# A nanobody at the surface of an ester cyclase

## The starting interface

Our target is an ester cyclase, possibly a single domain of the protein, and our binder is a nanobody of 113 residues.

Target: MSELQDLVEELYRQFSEDDWADAERIFSPDVVTVAPGSEPLHGVEPFKAYAAGFHRAAPDARIALTQVVAESGTAIACEGVFSGTNTGPLVGPMGELPATGRSFELPFCDVFDVEEGKITSHRVYFDQMAFLGQLGLIPGQ

Starting nanobody: DVQLVESGGGLVQPGGSLRLSCAASESPIRLDDMAWYRQGPGEQRELVAVIGIGGSPNYADSVKGRFTISRDNAKNMVYLLMSNLRPEDTAVYYCNRLMAGPWGQGTQVTVSS

In silico complex, binder last:
Amino acid sequence: MSELQDLVEELYRQFSEDDWADAERIFSPDVVTVAPGSEPLHGVEPFKAYAAGFHRAAPDARIALTQVVAESGTAIACEGVFSGTNTGPLVGPMGELPATGRSFELPFCDVFDVEEGKITSHRVYFDQMAFLGQLGLIPGQ
Amino acid sequence: DVQLVESGGGLVQPGGSLRLSCAASESPIRLDDMAWYRQGPGEQRELVAVIGIGGSPNYADSVKGRFTISRDNAKNMVYLLMSNLRPEDTAVYYCNRLMAGPWGQGTQVTVSS
Repeated sequence: MSELQDLVEELYRQFSEDDWADAERIFSPDVVTVAPGSEPLHGVEPFKAYAAGFHRAAPDARIALTQVVAESGTAIACEGVFSGTNTGPLVGPMGELPATGRSFELPFCDVFDVEEGKITSHRVYFDQMAFLGQLGLIPGQ
Repeated sequence: DVQLVESGGGLVQPGGSLRLSCAASESPIRLDDMAWYRQGPGEQRELVAVIGIGGSPNYADSVKGRFTISRDNAKNMVYLLMSNLRPEDTAVYYCNRLMAGPWGQGTQVTVSS
């Protein structure tokens, strides 16, 4: 298991346990996160806030590594699954929406750049339409 | 800083049509799901139409068959063609990436006889 894969698995553990106490051990303070529907997030705190939104909506949320797709000396591309149950409020453009009670299982891809043993770039790819559709939040469904 | 500017609203009679435009000035929209929302007087903002990255649209039941969302990635534009307008379509209309904030000023559509 590579050092890069170890970083990814630790990130996924911190997310799944909703426990960011050791986030600075895996992230550069200057990390940039790019995710669907947002401007780039600069730093660890904005990333934690982004992640907290998912945990607010789904306190049992987990992410699991399913495959390391590619790895070079400084970059790693991973596939994973994001899953949970929408038992908490979802905050978004329509205000605070009450929990739907629906479960979701969403494949995603993460790409990371790593320097000096810390993540400097985190690029997240997932299908927002699929996610909201599983929650019953896309109109006409 | 991404800025999305809505335009094309106005006063129209029932049965009329309007075409709303959404111009993105800072960042390309080609990799984003885009949406139109509306907020009527005293109402919560609602998702009216969504257009996926690949161009697949979805519509609220209240507007299906009357509204058409489209995108022009080369011009960095999203459109909402509204036909057969009804008084209940009266609202401020907002455009954004799906699930994003912050909001622009929106564009007022008023349907009144």

Every structure and effect described here is a model's prediction, and none has been checked by experiment. Positions count straight along each chain, without an antibody numbering scheme.

The nanobody sits across a target helix and several loops. In CDR3, L98 and M99 rest on the helix at target L132, the backbone of L98 hydrogen-bonds to target Q128, and R97 forms a salt bridge with target E39. In CDR1, D33 touches target M129, close to the like charge of target D127. CDR2 lies along the target's tail, from I138 to G140, while framework residues Y37, Q44 and W103 meet the target loop at P93 and M94.

Each design is compared with the best so far, which we call the template.

## CDR1, CDR2 and the target's tail

We begin with two edits, D to T at position 33 and Y to S at position 59. Together they are predicted to be severely damaging. In the template, D33 lies against target M129 and the backbone of Y59 bonds to target G140. The model cannot place the edited nanobody with confidence, and we cannot tell which edit is responsible.

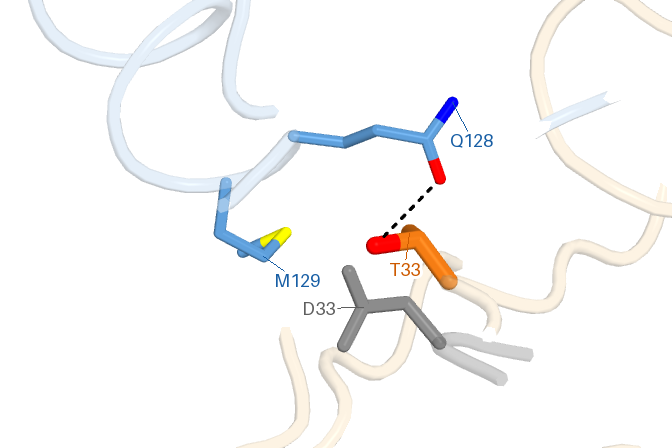
D to T at position 33 near target Q128 and M129, with the old side chain gray, the new one orange and target residues blue. Only one of the repeated predictions is pictured each time, with dashes for its possible hydrogen bonds; a bond that most other predictions lack is treated as absent in the text.

Next comes N to D at position 58, which makes the nanobody less likely to bind, by the model. N58 rests on target I138, whereas the aspartate version has no reliable pose. A negative charge may be costly beside that hydrophobic side chain.

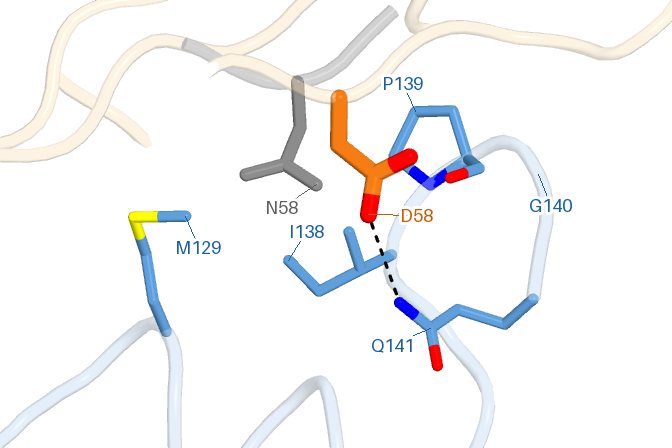
N to D at position 58, with target M129 and I138 through Q141.

One residue along, Y to V at position 59 is predicted to be advantageous. The bond to target G140 survives, as a bond between backbones can. The differences appear elsewhere: binder K64 gains a hydrogen bond to the G140 backbone, and binder M99 shifts from target P93 to L90 and M94, while binder Y37 also leaves P93. The smaller side chain may let the nanobody settle differently. This design becomes the template.

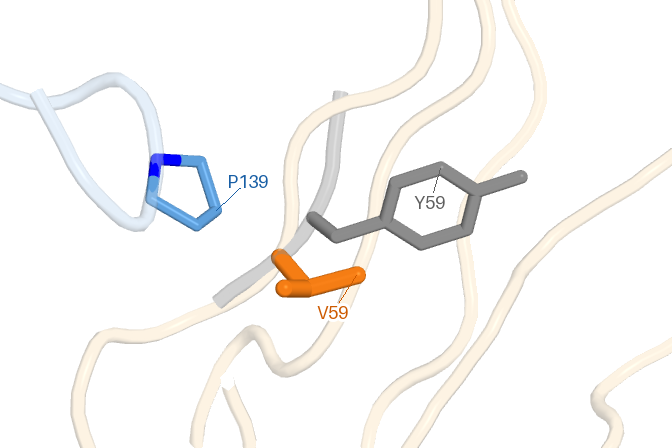
Y to V at position 59, beside target P139.

## The target helix and its surroundings

Now we pair V to I at position 59 with L to Y at position 98, and the model finds binding far less likely. V59 holds the backbone bond to target G140, while L98 bonds to target Q128 and nestles against M129 and L132. No dependable pose remains. Tyrosine may be too bulky against the helix, but the two edits cannot be separated.

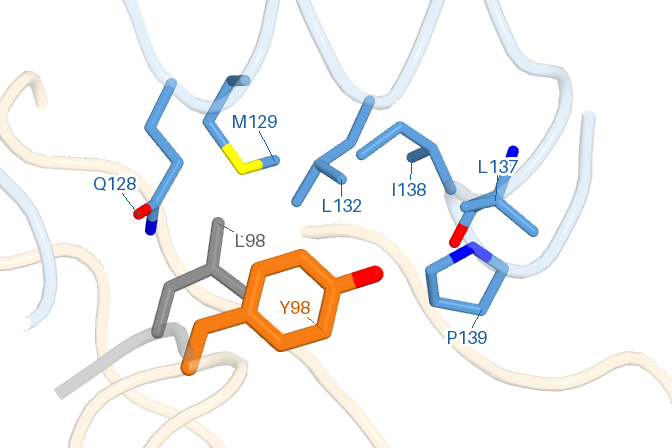
L to Y at position 98, among target Q128, M129, L132 and L137 through P139.

On its own, L to K at position 98 is predicted to be highly damaging. Again the model finds no convincing placement. Leucine gives target M129 and L132 a hydrophobic partner, and lysine would probably bring a charge into that greasy patch with nothing to balance it.

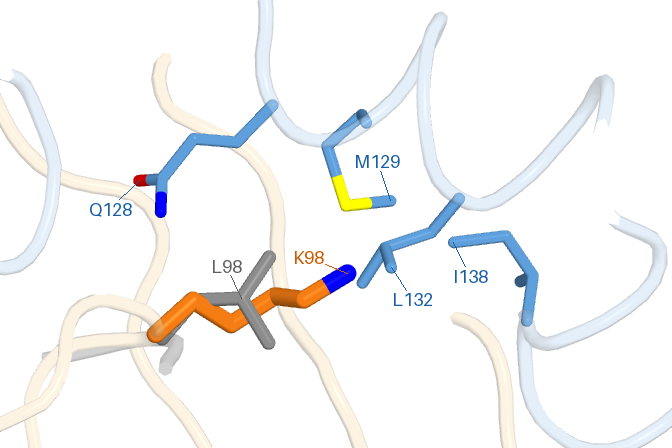
L to K at position 98, laid onto the template's pose, with target Q128, M129, L132 and I138.

The following design combines R to F at position 97 with L to K at position 98. It too is much less likely to bind, by the model. R97 has no consistent target contact in this template, and the new pose is uncertain. Since the lysine is harmful enough alone, we learn only that phenylalanine does not rescue it.

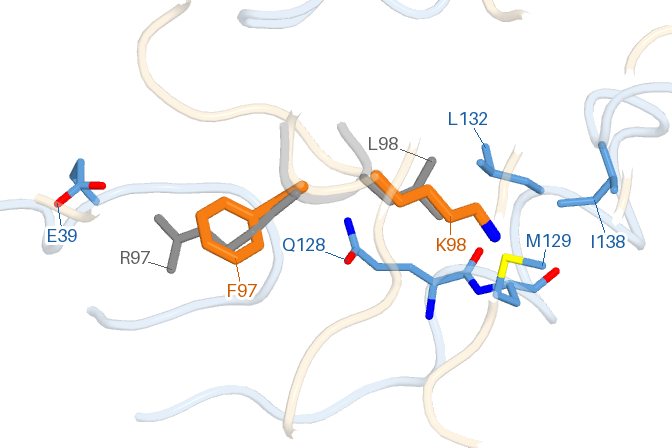
R to F at position 97 and L to K at position 98, laid onto the template's pose, with target E39, Q128, M129 and L132.

In CDR1, D to Q at position 33 is predicted to be very damaging. Glutamine removes the negative charge near target D127, yet the model loses confidence in the pose. Neutrality is evidently not enough, and the longer side chain may fit poorly where aspartate touches target M129.

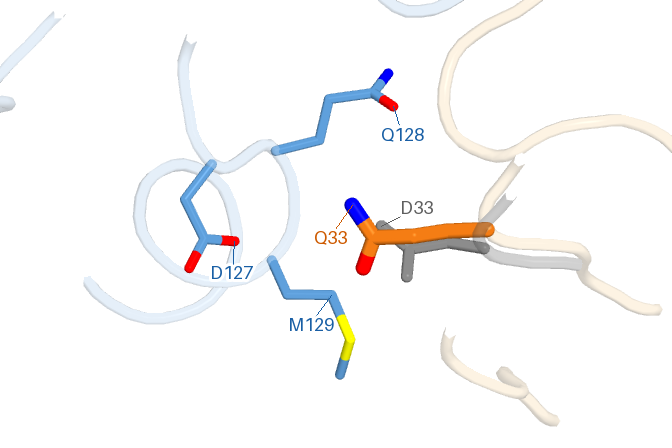
D to Q at position 33, facing target D127, Q128 and M129.

With N to L at position 58, the model considers binding less likely. Leucine keeps the contact with target I138 and adds Q141, but binder K64 loses its bond to target G140. Extra hydrophobic contact does not appear to pay at this spot.

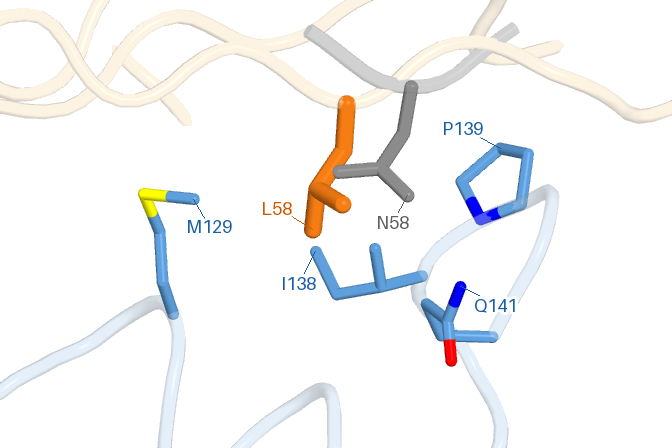
N to L at position 58, with target M129, I138, P139 and Q141.

## CDR2, CDR3 and the target loops

Two edits follow, V to Y at position 59 and G to I at position 101, and the pair is predicted to be tolerated, with no real change. Tyrosine keeps the backbone bond to target G140. G101 only grazes target E39 and P93, and isoleucine merely brushes G37, G92 and P93. Binder Y37 and Q44 regain contacts with the P93–M94 loop, while binder K64 loses its bond and M99 leaves target L90 and M94. These trades may cancel, and we keep the template.

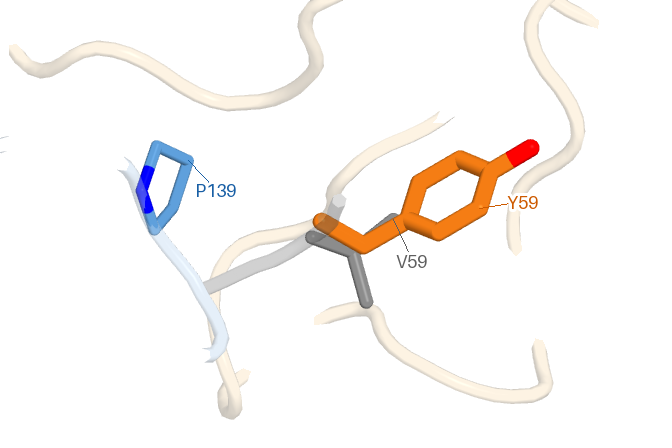
V to Y at position 59, beside target P139.

Taken together, N to W at position 58 and L to Q at position 98 make binding much less likely, by the model. A large ring replaces the asparagine on target I138, and a polar amide replaces the leucine on target M129 and L132. Either could be the trouble, and there is no trustworthy pose to inspect.

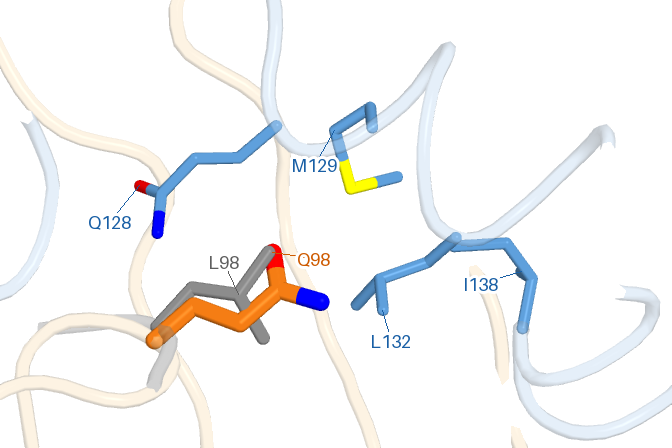
L to Q at position 98, laid onto the template's pose, with target Q128, M129, L132 and I138.

A to E at position 100 is predicted to be tolerated, leaving things about level. Like alanine, glutamate touches target G37, though it brings a like charge near target E39. Binder M99 moves onto target P93 and off L90, M94 and L97. The contacts do not explain why this costs so little, and the template stays.

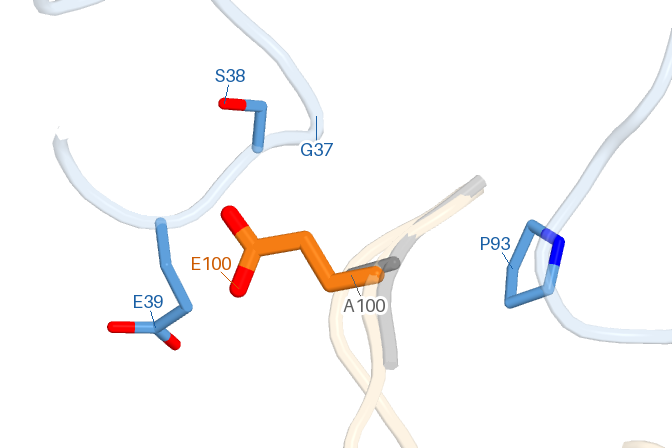
A to E at position 100, near target G37, S38, E39 and P93.

At the same site, A to I at position 100 is predicted to be damaging. Isoleucine still reaches only target G37. Binder M99 trades target L90 and L97 for P93, and binder K64 loses its bond to target G140, so the larger side chain seems to disturb the fit without adding a partner.

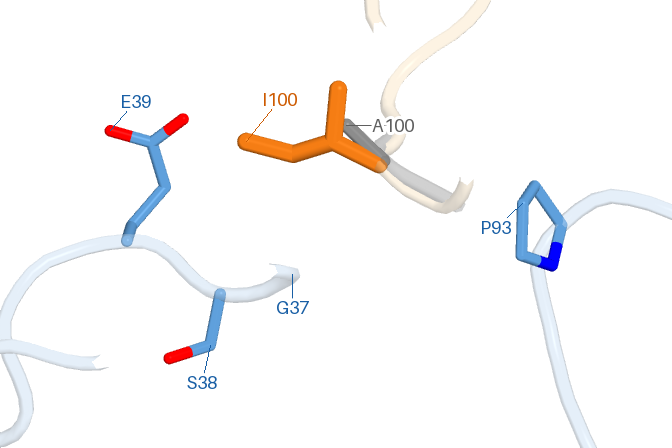
A to I at position 100, near target G37, S38, E39 and P93.

Now take M to W at position 99 together with A to I at position 100. This design is more likely to bind, by the model, and becomes the template. Methionine touches target L90, M94, L97 and L132, whereas tryptophan spans G92, P93, M94, L132 and L137. I100 now lies along target G37, S38 and E39, and binder Q44 bonds to the backbones of target M94 and E96. Binder D33 is no longer close to target D127, though binder K64 and W103 each lose a hydrogen bond.

Because the isoleucine alone is unfavorable, the comparison points to tryptophan. Its broad ring plausibly bridges the target's loop and helix.

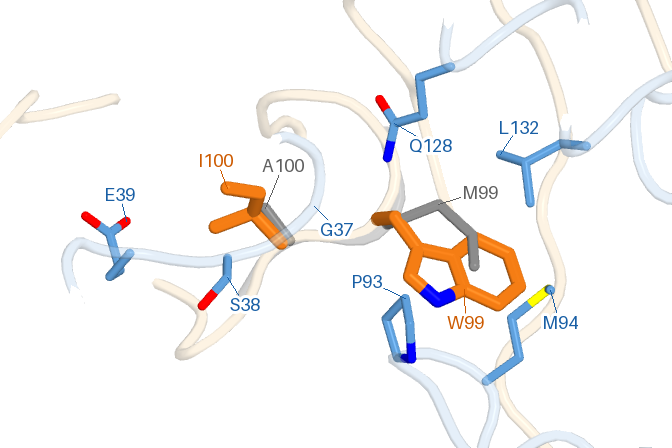
M to W at position 99 and A to I at position 100, with target G37 through E39, P93, M94, Q128 and L132.

## Around target Q128, M129 and L132

The pairing of D to K at position 33 and V to L at position 50 is predicted to be severely damaging. Both original residues touch target M129, and V50 also meets target P139. The model cannot settle on a pose. Two longer side chains may crowd M129, though we cannot divide the blame.

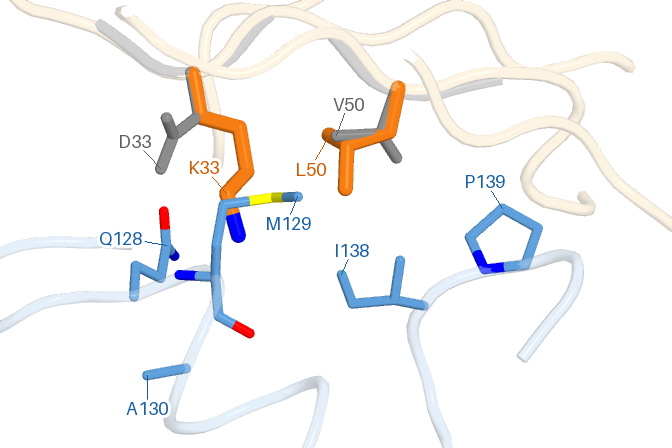
D to K at position 33 and V to L at position 50, laid onto the template's pose, with target Q128, M129, A130, I138 and P139.

With W to V at position 99, binding becomes far less likely, by the model. Valine only skims target G37 and Q128, giving up the tryptophan's whole contact patch, and binder Q44 loses its hold on target M94 and E96. Hydrophobicity without reach appears insufficient here.

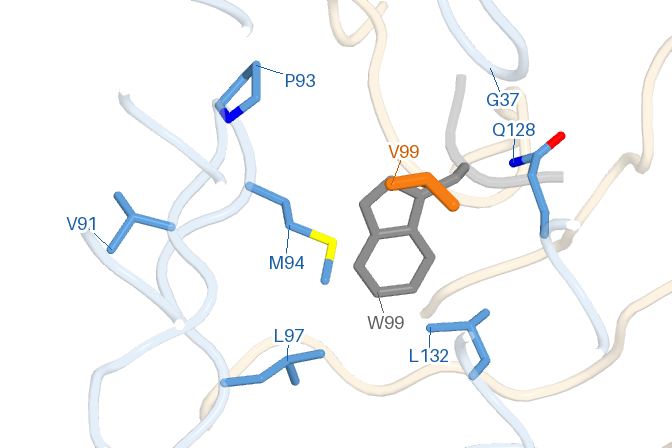
W to V at position 99, with target G37, P93, M94, Q128 and L132.

D to N at position 33 is predicted to be advantageous. Asparagine keeps the contact with target M129 and adds a hydrogen bond to target Q128, although binder L98 slips off M129. Unlike glutamine, it offers a hydrogen-bond donor while preserving aspartate's length and shape, which may explain their different fates. This design becomes the template.

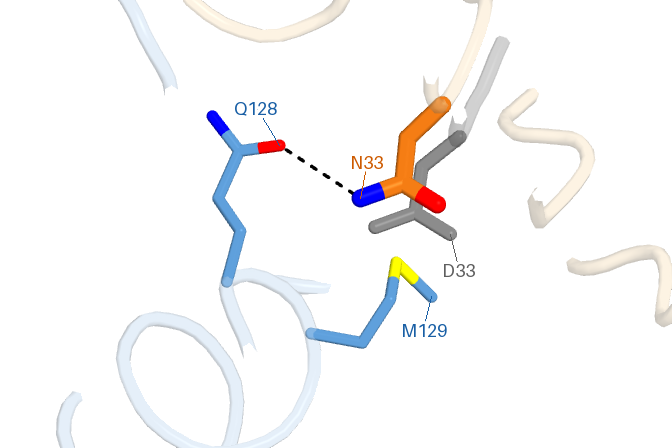
D to N at position 33, facing target Q128 and M129.

## What this target asks of a binder

That template is the best design overall. It carries N33, V59, W99 and I100, has a confidently modelled interface, and is predicted to be far more likely to bind than the starting nanobody.

Final nanobody: DVQLVESGGGLVQPGGSLRLSCAASESPIRLDNMAWYRQGPGEQRELVAVIGIGGSPNVADSVKGRFTISRDNAKNMVYLLMSNLRPEDTAVYYCNRLWIGPWGQGTQVTVSS

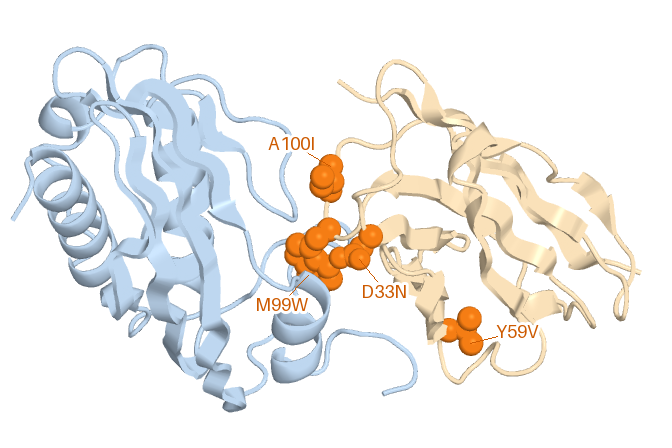
The whole final complex, with the target pale blue, the binder pale orange and the side chains that differ from the start as orange spheres.

The predictions favor a hydrophobic center in CDR3: leucine at position 98 against the target helix, and a large aromatic at position 99 reaching from target P93 and M94 to L132 and L137. At position 33 they favor a short, neutral amide that can bond to target Q128.

Along the target's tail, the model prefers asparagine at position 58 to aspartate or leucine. It favors valine at position 59, where the backbone supplies the bond to target G140. Isoleucine at position 100 is supported only alongside W99. The binder's framework contacts with target P93 and M94, and the salt bridge from R97 to target E39, complete the modelled interface, though none is tested in isolation.

The predictions argue against lysine at position 98, a small side chain at position 99, and a longer one such as glutamine at position 33.